Q: What surface does this binder cover?

A: The target is an archaeal methyltransferase small domain-containing protein. The binder, a helical minibinder of 89 residues, covers the end of a target helix, the loop after it and parts of nearby strands. All structures and binding effects here are computed, and none is measured.

Q: The target sequence is: MKQKELEMALQSLKAHDNPEPGLEQYPTPPAIAADVLYTAFGMGDIGGKRVVDLGCGTGIFAIGASMLGAQEVTGVDIDPKIMKAARANAEAVGCDITFIETDVTGIEGRFDTCIQNPPFGAQRKHADLPFLHKSLEIAGVVYTLHNSLTSDFIEREVKGLRREICFRKRYSFELKHSFKFHRKEREFVDVTMFRIE

The starting binder is: NKREARLSESYLRTKQAIFVMIQTGDYTEEDLRAAVEFFEEFGVDDLAEAFEELYEAVRAGDEAAIERAIDRVWDAFYAEAEEMARLRR

Folding the sequences together gives this model.
């Protein structure tokens, strides 16, 4: 399956596209999700691996990892409404994914790879930190997306945990704006992906 | 026993570095020649051939040939990743 074919498959997933302001949940655009997944696959971090998606949302990373031949895929999210959408999406595609509805801090076990787009910490300071810490606890390799404005803090945190950032890549996420504000203009947030081992 | 050598951390680290240089576009003709030699050494013929094609396209300054060769490099990387996933099982 080529990257463009993966992107098209991920674009077909049903979205739960109204993020909760207090949770700062921003759906990963399908083109960006496909690029992250293909990078991880080409690096040898998906095929035949045990993969976890922390804060899985509608399942875009979990489903993509399953399509790319992960040995086992687990999706974790606290929101029961989002998890219902994630399960429906996995069923529609025919992917076998274990979904766990819980706070990320409660997940236990060992995985080879974590792929995650945690809540951005702009409004709630450090909302992404529990995801960063848990992912590094349970997985040998982590692909994690953060608001680029917090990149220096994330890098210091990873160094303090004595882990290594192998590389990083920047993306622009398109944001939906409220009907009352900026409805005629697209808004973007600059997001940095880190590969940490 | 070239297939067993491909399970080594040394092979994996070098392959990952070569993958990243293609993804970022940050490579020289010398880097491409080194990639050919590396994959030849480990018997990964599809990757070695794809990088040889890219090396020649870059030397020729042929933008269309470069684009086609990069597509073949990606196809060969993903085929190698699928093979390595089977070997780990």
């Amino acid at each position: 399956m080529k990257q463009k074919e993966l992107e098209m498959a991920l674009q077909s997933l049903k979205a739960h596209d109204n993020p909760e302001p207090g949770l700062e949940q921003y759906p990963t655009p399908p083109a960006i999700a496909a690029d992250v997944l293909y990078t991880a696959f080409g690096m040898g971090d998906i095929g035949g691996k045990r993969v976890v998606d922390l804060g899985c949302g509608t399942g875009i990373f979990a489903i993509g990892a399953s399509m790319l031949g992960a040995q086992e895929v687990t999706g974790v999210d606290i929101d029961p409404k989002i998890m219902k959408a994630a399960r429906a999406n996995a069923e529609a595609v025919g992917c076998d994914i274990t979904f766990i509805e819980t706070d990320v801090t409660g997940i236990e076990g060992r995985f080879d790879t974590c792929i995650q787009n945690p809540p951005f910490g702009a409004q709630r300071k450090h909302a992404d930190l529990p995801f960063l810490h848990k992912s590094l606890e349970i997985a040998g390799v982590v692909y994690t997306l953060h608001n680029s404005l917090t990149s220096d803090f994330i890098e210091r945190e990873v160094k303090g945990l004595r882990r290594e950032i192998c590389f990083r890549k920047r993306y622009s996420f398109e944001l939906k704006h409220s009907f009352k504000f900026h409805r005629k203009e697209r808004e973007f947030v600059d997001v940095t992906m880190f590969r940490i081992e | 026993n070239k297939r067993e050598a491909r399970l080594s951390e040394s092979y994996l680290r070098t392959k990952q570095a070569i993958f990243v240089m293609i993804q970022t576009g940050d490579y020289t003709e010398e880097d491409l020649r080194a990639a050919v030699e590396f994959f030849e050494e480990f018997g990964v013929d599809d990757l070695a051939e794809a990088f040889e094609e890219l090396y020649e396209a870059v030397r020729a300054g042929d933008e269309a040939a470069i684009e086609r060769a990069i597509d073949r490099v990606w196809d060969a990387f993903y085929a190698e990743a699928e093979e390595m996933a089977r070997l780990r099982r």

How do they meet?

A: From the binder's second helix, Gln16, Phe19 and Val20 gather around target Met43. From its fifth helix, Tyr78, Ala81 and Glu82 rest against target Phe41, while Ala85 and Arg88 reach the loop beyond. Each variant is compared with the working design, meaning the best so far.

Q: What happens with Gln16→Asp?

A: Binder Gln16 lies against target Met43 and hydrogen-bonds to its backbone. With aspartate, predicted affinity falls, so the starting sequence remains the working design. No reliable bound arrangement emerges. Aspartate is shorter and lacks glutamine's amide donor, so it may be unable to keep that hydrogen bond.

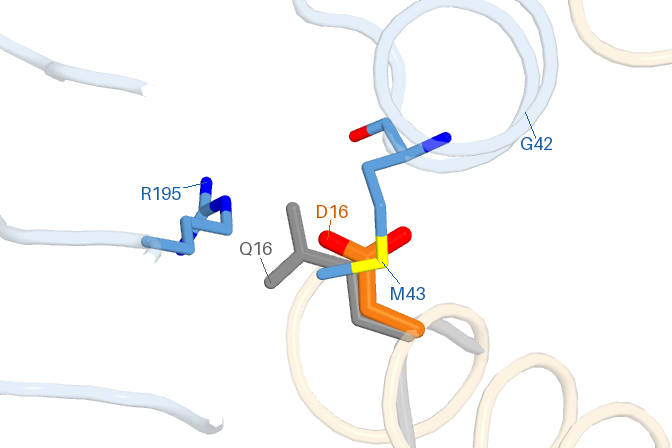
Gln16→Asp is overlaid on the earlier design's pose, with the old side chain gray, the new one orange, and target Gly42, Met43 and Arg195 blue. Dashes in these pictures mark polar contacts in a single prediction; the text goes by what most predictions agree on, which may be fewer bonds.

Q: And Ala85→Thr?

A: Binder Ala85 sits against Gly47 in the target loop. The change brings a large predicted gain and enters the working design. Thr85 touches both target Gly47 and Gly69, and binder Arg88 gains a hydrogen bond to the Gly47 backbone. Meanwhile, binder Gln23 loses its hydrogen bond to target Thr39, and binder Tyr78 its contact with target Phe41. Glycines leave their backbone exposed, so a somewhat larger side chain plausibly fills space that alanine leaves open.

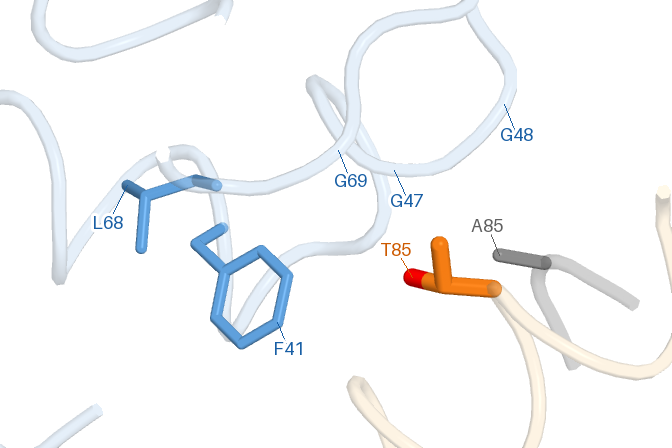
Ala85→Thr is shown with target Phe41, Gly47, Gly48, Leu68 and Gly69.

Q: What does Phe19→Tyr do?

A: Binder Phe19 lies across Thr39, Gly42 and Met43 of the target helix. The change is predicted to be neutral and is not kept. Tyr19 retains target Gly42 and Met43 but leaves Thr39, and binder Gln16 gains a hydrogen bond to target Asp45. The shared aromatic ring probably preserves the packing that matters.

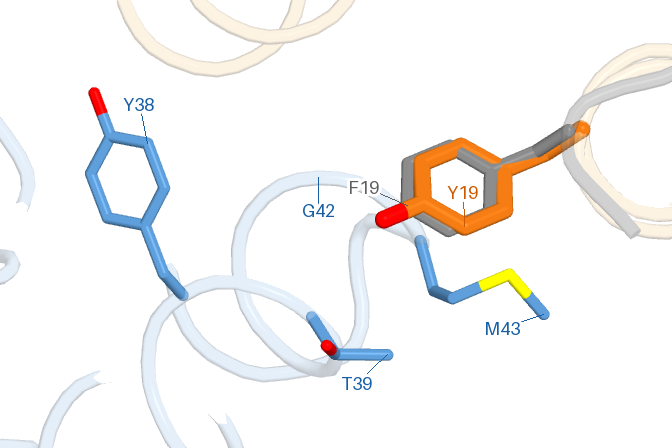
Phe19→Tyr appears beside target Tyr38, Thr39, Gly42 and Met43.

Q: What about Phe19→Tyr + Tyr78→Val?

A: Both binder rings meet target Gly42, with Phe19 also touching target Thr39 and Met43, and Tyr78 touching target Tyr38. Predicted binding is far weaker, and the pair is dropped. The binder cannot be placed with confidence. Since Tyr19 alone is neutral, suspicion falls on Val78, which may be too short to replace the ring, although the changes could interact.

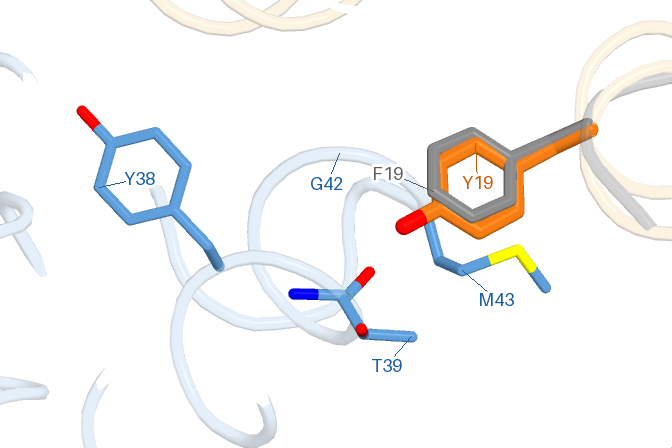
Phe19→Tyr is overlaid on the earlier design's pose, near target Tyr38, Thr39, Gly42 and Met43.

Q: How does Arg13→Lys + Ala81→Leu fare?

A: Binder Arg13 forms a salt bridge with target Glu197, and binder Ala81 rests on target Phe41. There is a large predicted loss, so neither change stays. The variant's contacts are uncertain. Lysine keeps the charge with less reach, and leucine may crowd a space suited to alanine, but their effects cannot be separated.

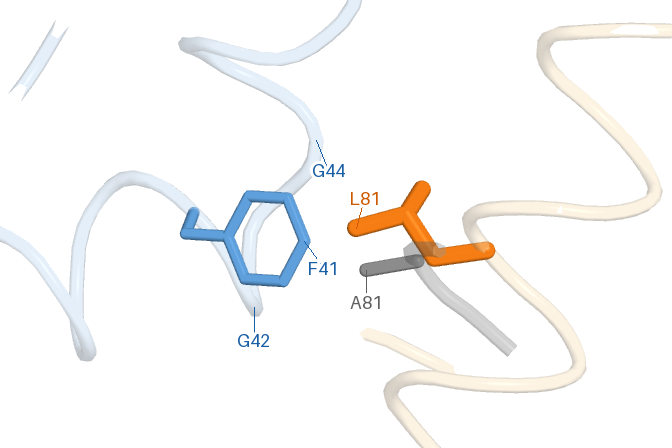
Ala81→Leu is shown with target Phe41, Gly42 and Gly44.

Q: And Val20→Glu + Arg89→Glu?

A: Binder Val20 nestles against target Met43 and Phe167, while the binder's terminal Arg89 only grazes target Gly69. Predicted affinity falls sharply, and the working design stands. No dependable complex is modelled. Putting a charge against those hydrophobic side chains is a plausible cost, though the terminal charge reversal may contribute.

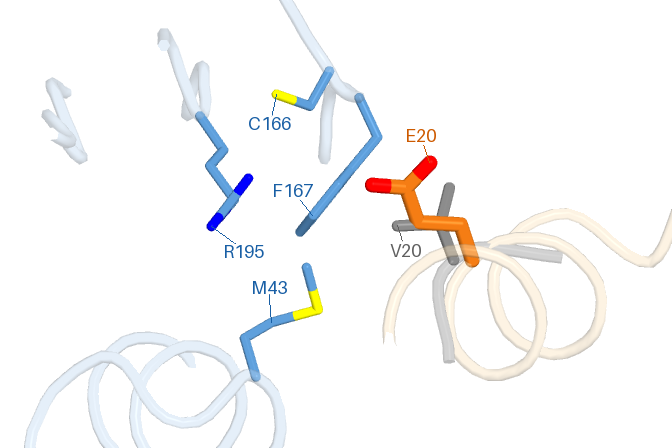
Val20→Glu appears with target Met43, Cys166, Phe167 and Arg195.

Q: What comes of Phe19→Leu?

A: This replaces the binder ring covering target Thr39, Gly42 and Met43. It is predicted to be strongly deleterious, so Phe19 stays. There is no trustworthy pose to inspect, but leucine is also hydrophobic, which suggests that the ring's flat shape matters over the exposed backbone at Gly42.

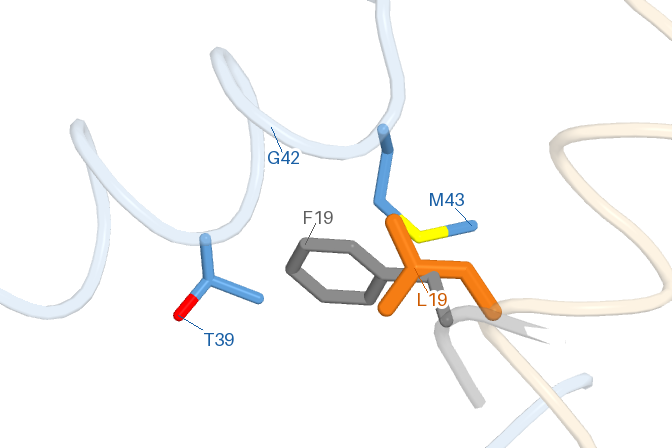
Phe19→Leu is drawn beside target Thr39, Gly42 and Met43.

Q: What about Phe19→Gln + Val20→Ala?

A: These binder neighbours share target Met43, with Phe19 extending to target Thr39 and Gly42, and Val20 to target Phe167. Predicted binding is much weaker, and both changes are discarded. The binder finds no convincing placement. A polar amide and a smaller side chain probably thin the hydrophobic cover around Met43, though neither can be blamed individually.

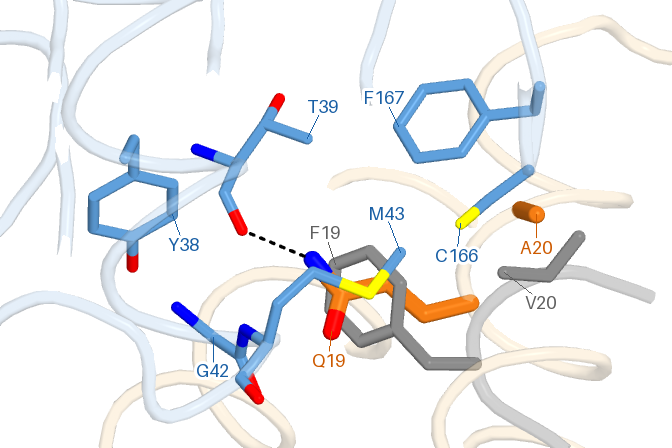
Phe19→Gln + Val20→Ala is shown with target Tyr38, Thr39, Gly42, Met43, Cys166 and Phe167.

Q: How does Tyr78→Leu + Thr85→His compare?

A: Binder Tyr78 contacts target Tyr38 and Gly42, and binder Thr85 contacts target Gly47 and Gly69. The result is a large predicted loss, leaving the working design as it is. The new contacts cannot be assigned reliably. Removing the ring at 78 could cost packing, histidine could be too bulky against the loops, or both.

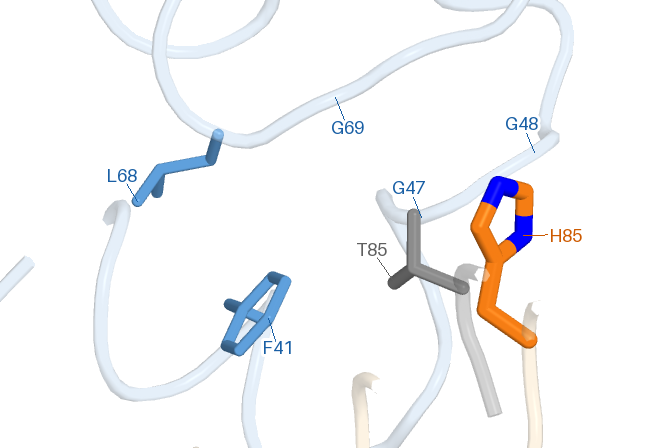
Thr85→His appears with target Phe41, Gly47, Gly48, Leu68 and Gly69.

Q: And Gln23→Asn + Asp75→Leu?

A: In the working design, binder Gln23 leans on target Phe167, and binder Asp75 just brushes target Lys2. Predicted affinity falls, so the pair is not adopted. Asn23 only skims target Phe167, Arg168 and Lys169, and Leu75 makes no lasting target contact. The shorter amide may loosen packing, while leucine gives up a possible attraction to the lysine. Either could be responsible.

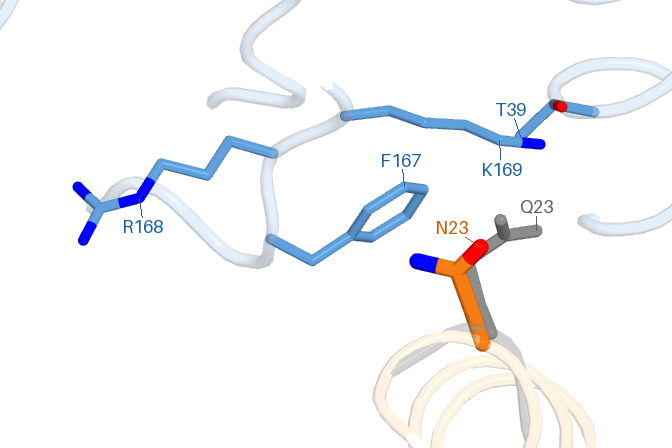
Gln23→Asn is drawn with target Thr39, Phe167, Arg168 and Lys169.

Q: What does Arg88→Ser do?

A: Binder Arg88 hydrogen-bonds to the backbone of target Gly47 and lies along target Gly48 and Lys49, close to the lysine's like charge. Predicted affinity is about the same, and the change is not kept. Ser88 makes only faint contact with Gly47 and Gly48, while binder Asp75 gains a salt bridge with target Lys2. That bridge and the relief of repulsion may offset the lost contacts.

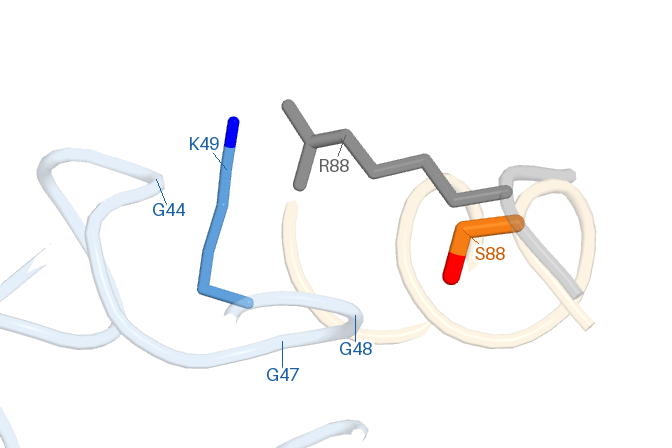
Arg88→Ser is shown with target Gly44, Gly47, Gly48 and Lys49.

Q: What about Ala64→Glu?

A: Ala64, in the binder's fifth helix, has no persistent contact with the target. The change is predicted to be neutral, and alanine stays. Glu64 does not engage the target either, which probably explains the indifference.

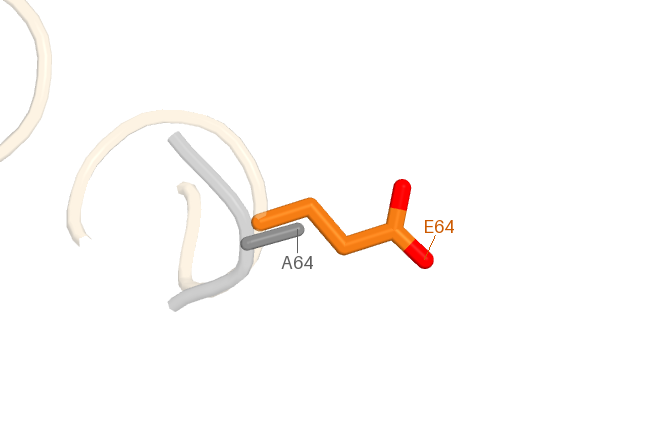
Ala64→Glu is shown with no target residue near enough to draw.

Q: And Phe19→Ile?

A: Binder Phe19 still spans target Thr39, Gly42 and Met43. With isoleucine, predicted binding is far weaker, and the ring is retained. No well-defined complex results. Like leucine, this branched side chain presumably cannot reproduce a broad aromatic face.

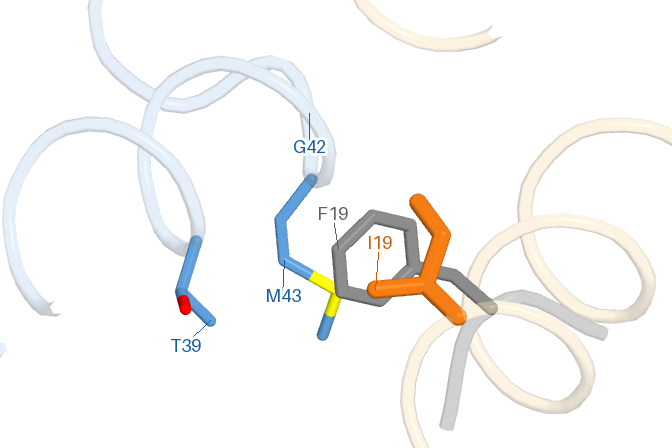
Phe19→Ile appears beside target Thr39, Gly42 and Met43.

Q: How does Phe19→Met fare?

A: Here a flexible chain replaces the binder ring on target Thr39, Gly42 and Met43. Predicted affinity falls steeply, so the working design is unchanged. Met19 still reaches Gly42 and Met43, and binder Gln23 picks up target Lys169. However, binder Val20 loses target Met43, binder Thr85 loses target Gly69, and binder Arg88 loses its hydrogen bond to target Gly47. The ring may therefore help seat both binder helices.

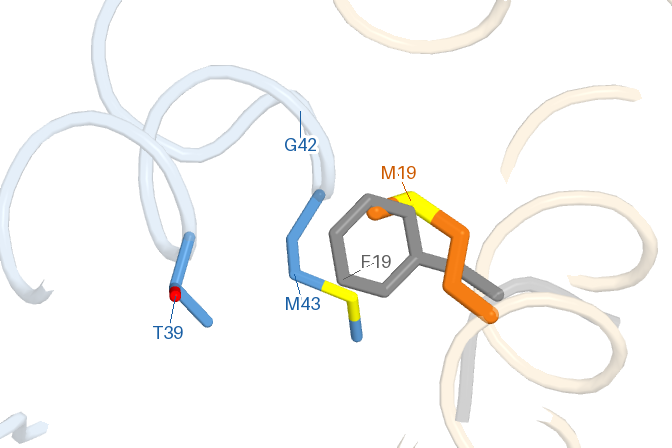
Phe19→Met is drawn with target Thr39, Gly42 and Met43.

Q: What happens with Lys15→Tyr + Arg88→Ser?

A: Lys15, in the binder's second helix, only brushes target Gly42, Met43 and Gly44. Binder Arg88 hydrogen-bonds to the backbone of target Gly47 and lies against Gly48 and Lys49. Predicted affinity rises greatly, and both changes join the working design.

Tyr15 hydrogen-bonds to the backbone of target Gly42 and presses against Met43, while Ser88 scarcely meets target Gly47 and Gly48. Binder Gln16 gains a hydrogen bond to target Asp45, and binder Ala81 gains contact with target Gly42. Binder Phe19 leaves target Thr39, and binder Glu82 loses a hydrogen bond to the backbone of target Met1. Because Ser88 alone is neutral, Tyr15 probably drives the gain by turning a glancing contact into packing and a hydrogen bond, though the changes may cooperate.

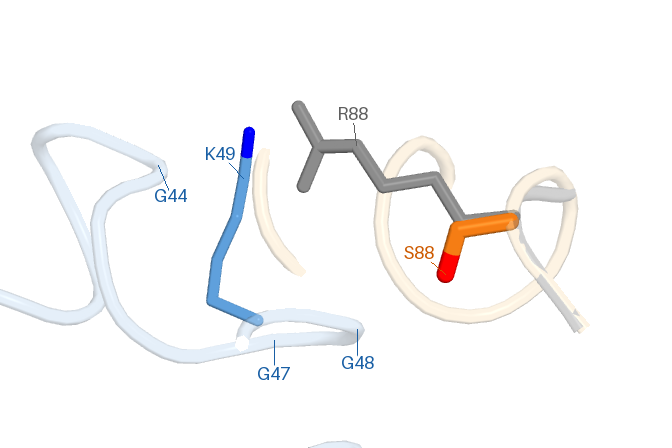
Arg88→Ser appears beside target Gly44, Gly47, Gly48 and Lys49.

Q: And Gln16→Tyr + Ser88→Glu?

A: Binder Gln16 now rests on target Met43 and hydrogen-bonds to its backbone and to target Asp45. Binder Ser88 lightly touches target Gly47 and Gly48. The pair is predicted to be strongly deleterious and is dropped. Its bound geometry is unresolved. Tyrosine may not fit where glutamine makes its hydrogen bonds, but a cost from Glu88 cannot be excluded.

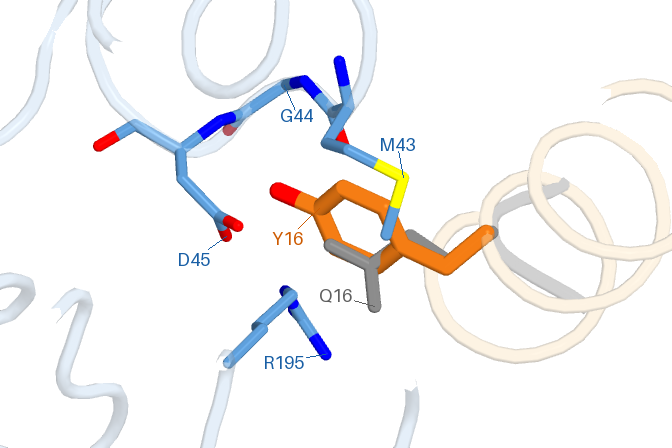
Gln16→Tyr is overlaid on the earlier design's pose, near target Met43, Gly44, Asp45 and Arg195.

Q: Which design is best overall?

A: The one carrying Lys15→Tyr + Ala85→Thr + Arg88→Ser. Its predicted binding is far stronger than the starting design's, and its interface is modelled with confidence.

Its sequence is: NKREARLSESYLRTYQAIFVMIQTGDYTEEDLRAAVEFFEEFGVDDLAEAFEELYEAVRAGDEAAIERAIDRVWDAFYAEAEEMTRLSR

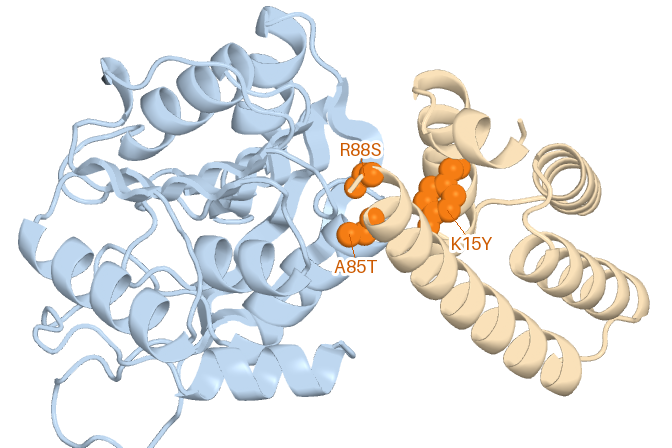
The final complex shows the target in pale blue, the binder in pale orange, and side chains that differ from the start as orange spheres.

Q: What does this target want from a binder?

A: The predictions favor close packing around target Phe41, Gly42 and Met43, with hydrogen bonds to the backbone at that helix end. On the binder's second helix, that means tyrosine at 15, glutamine at 16, an aromatic ring at 19 and probably a hydrophobic residue at 20. On its fifth helix, they favor threonine at 85 against the target loop, supported by Tyr78, Ala81 and Glu82. The preferences at 15, 20, 78 and 81 rest on paired changes, and Glu82 is supported only by its contacts. Binder position 88 accepts arginine or serine.

The predictions argue against non-aromatic side chains at binder position 19 and aspartate at 16. More tentatively, they disfavor charge at 20, loss of the ring at 78, and bulky replacements at 16, 81 or 85.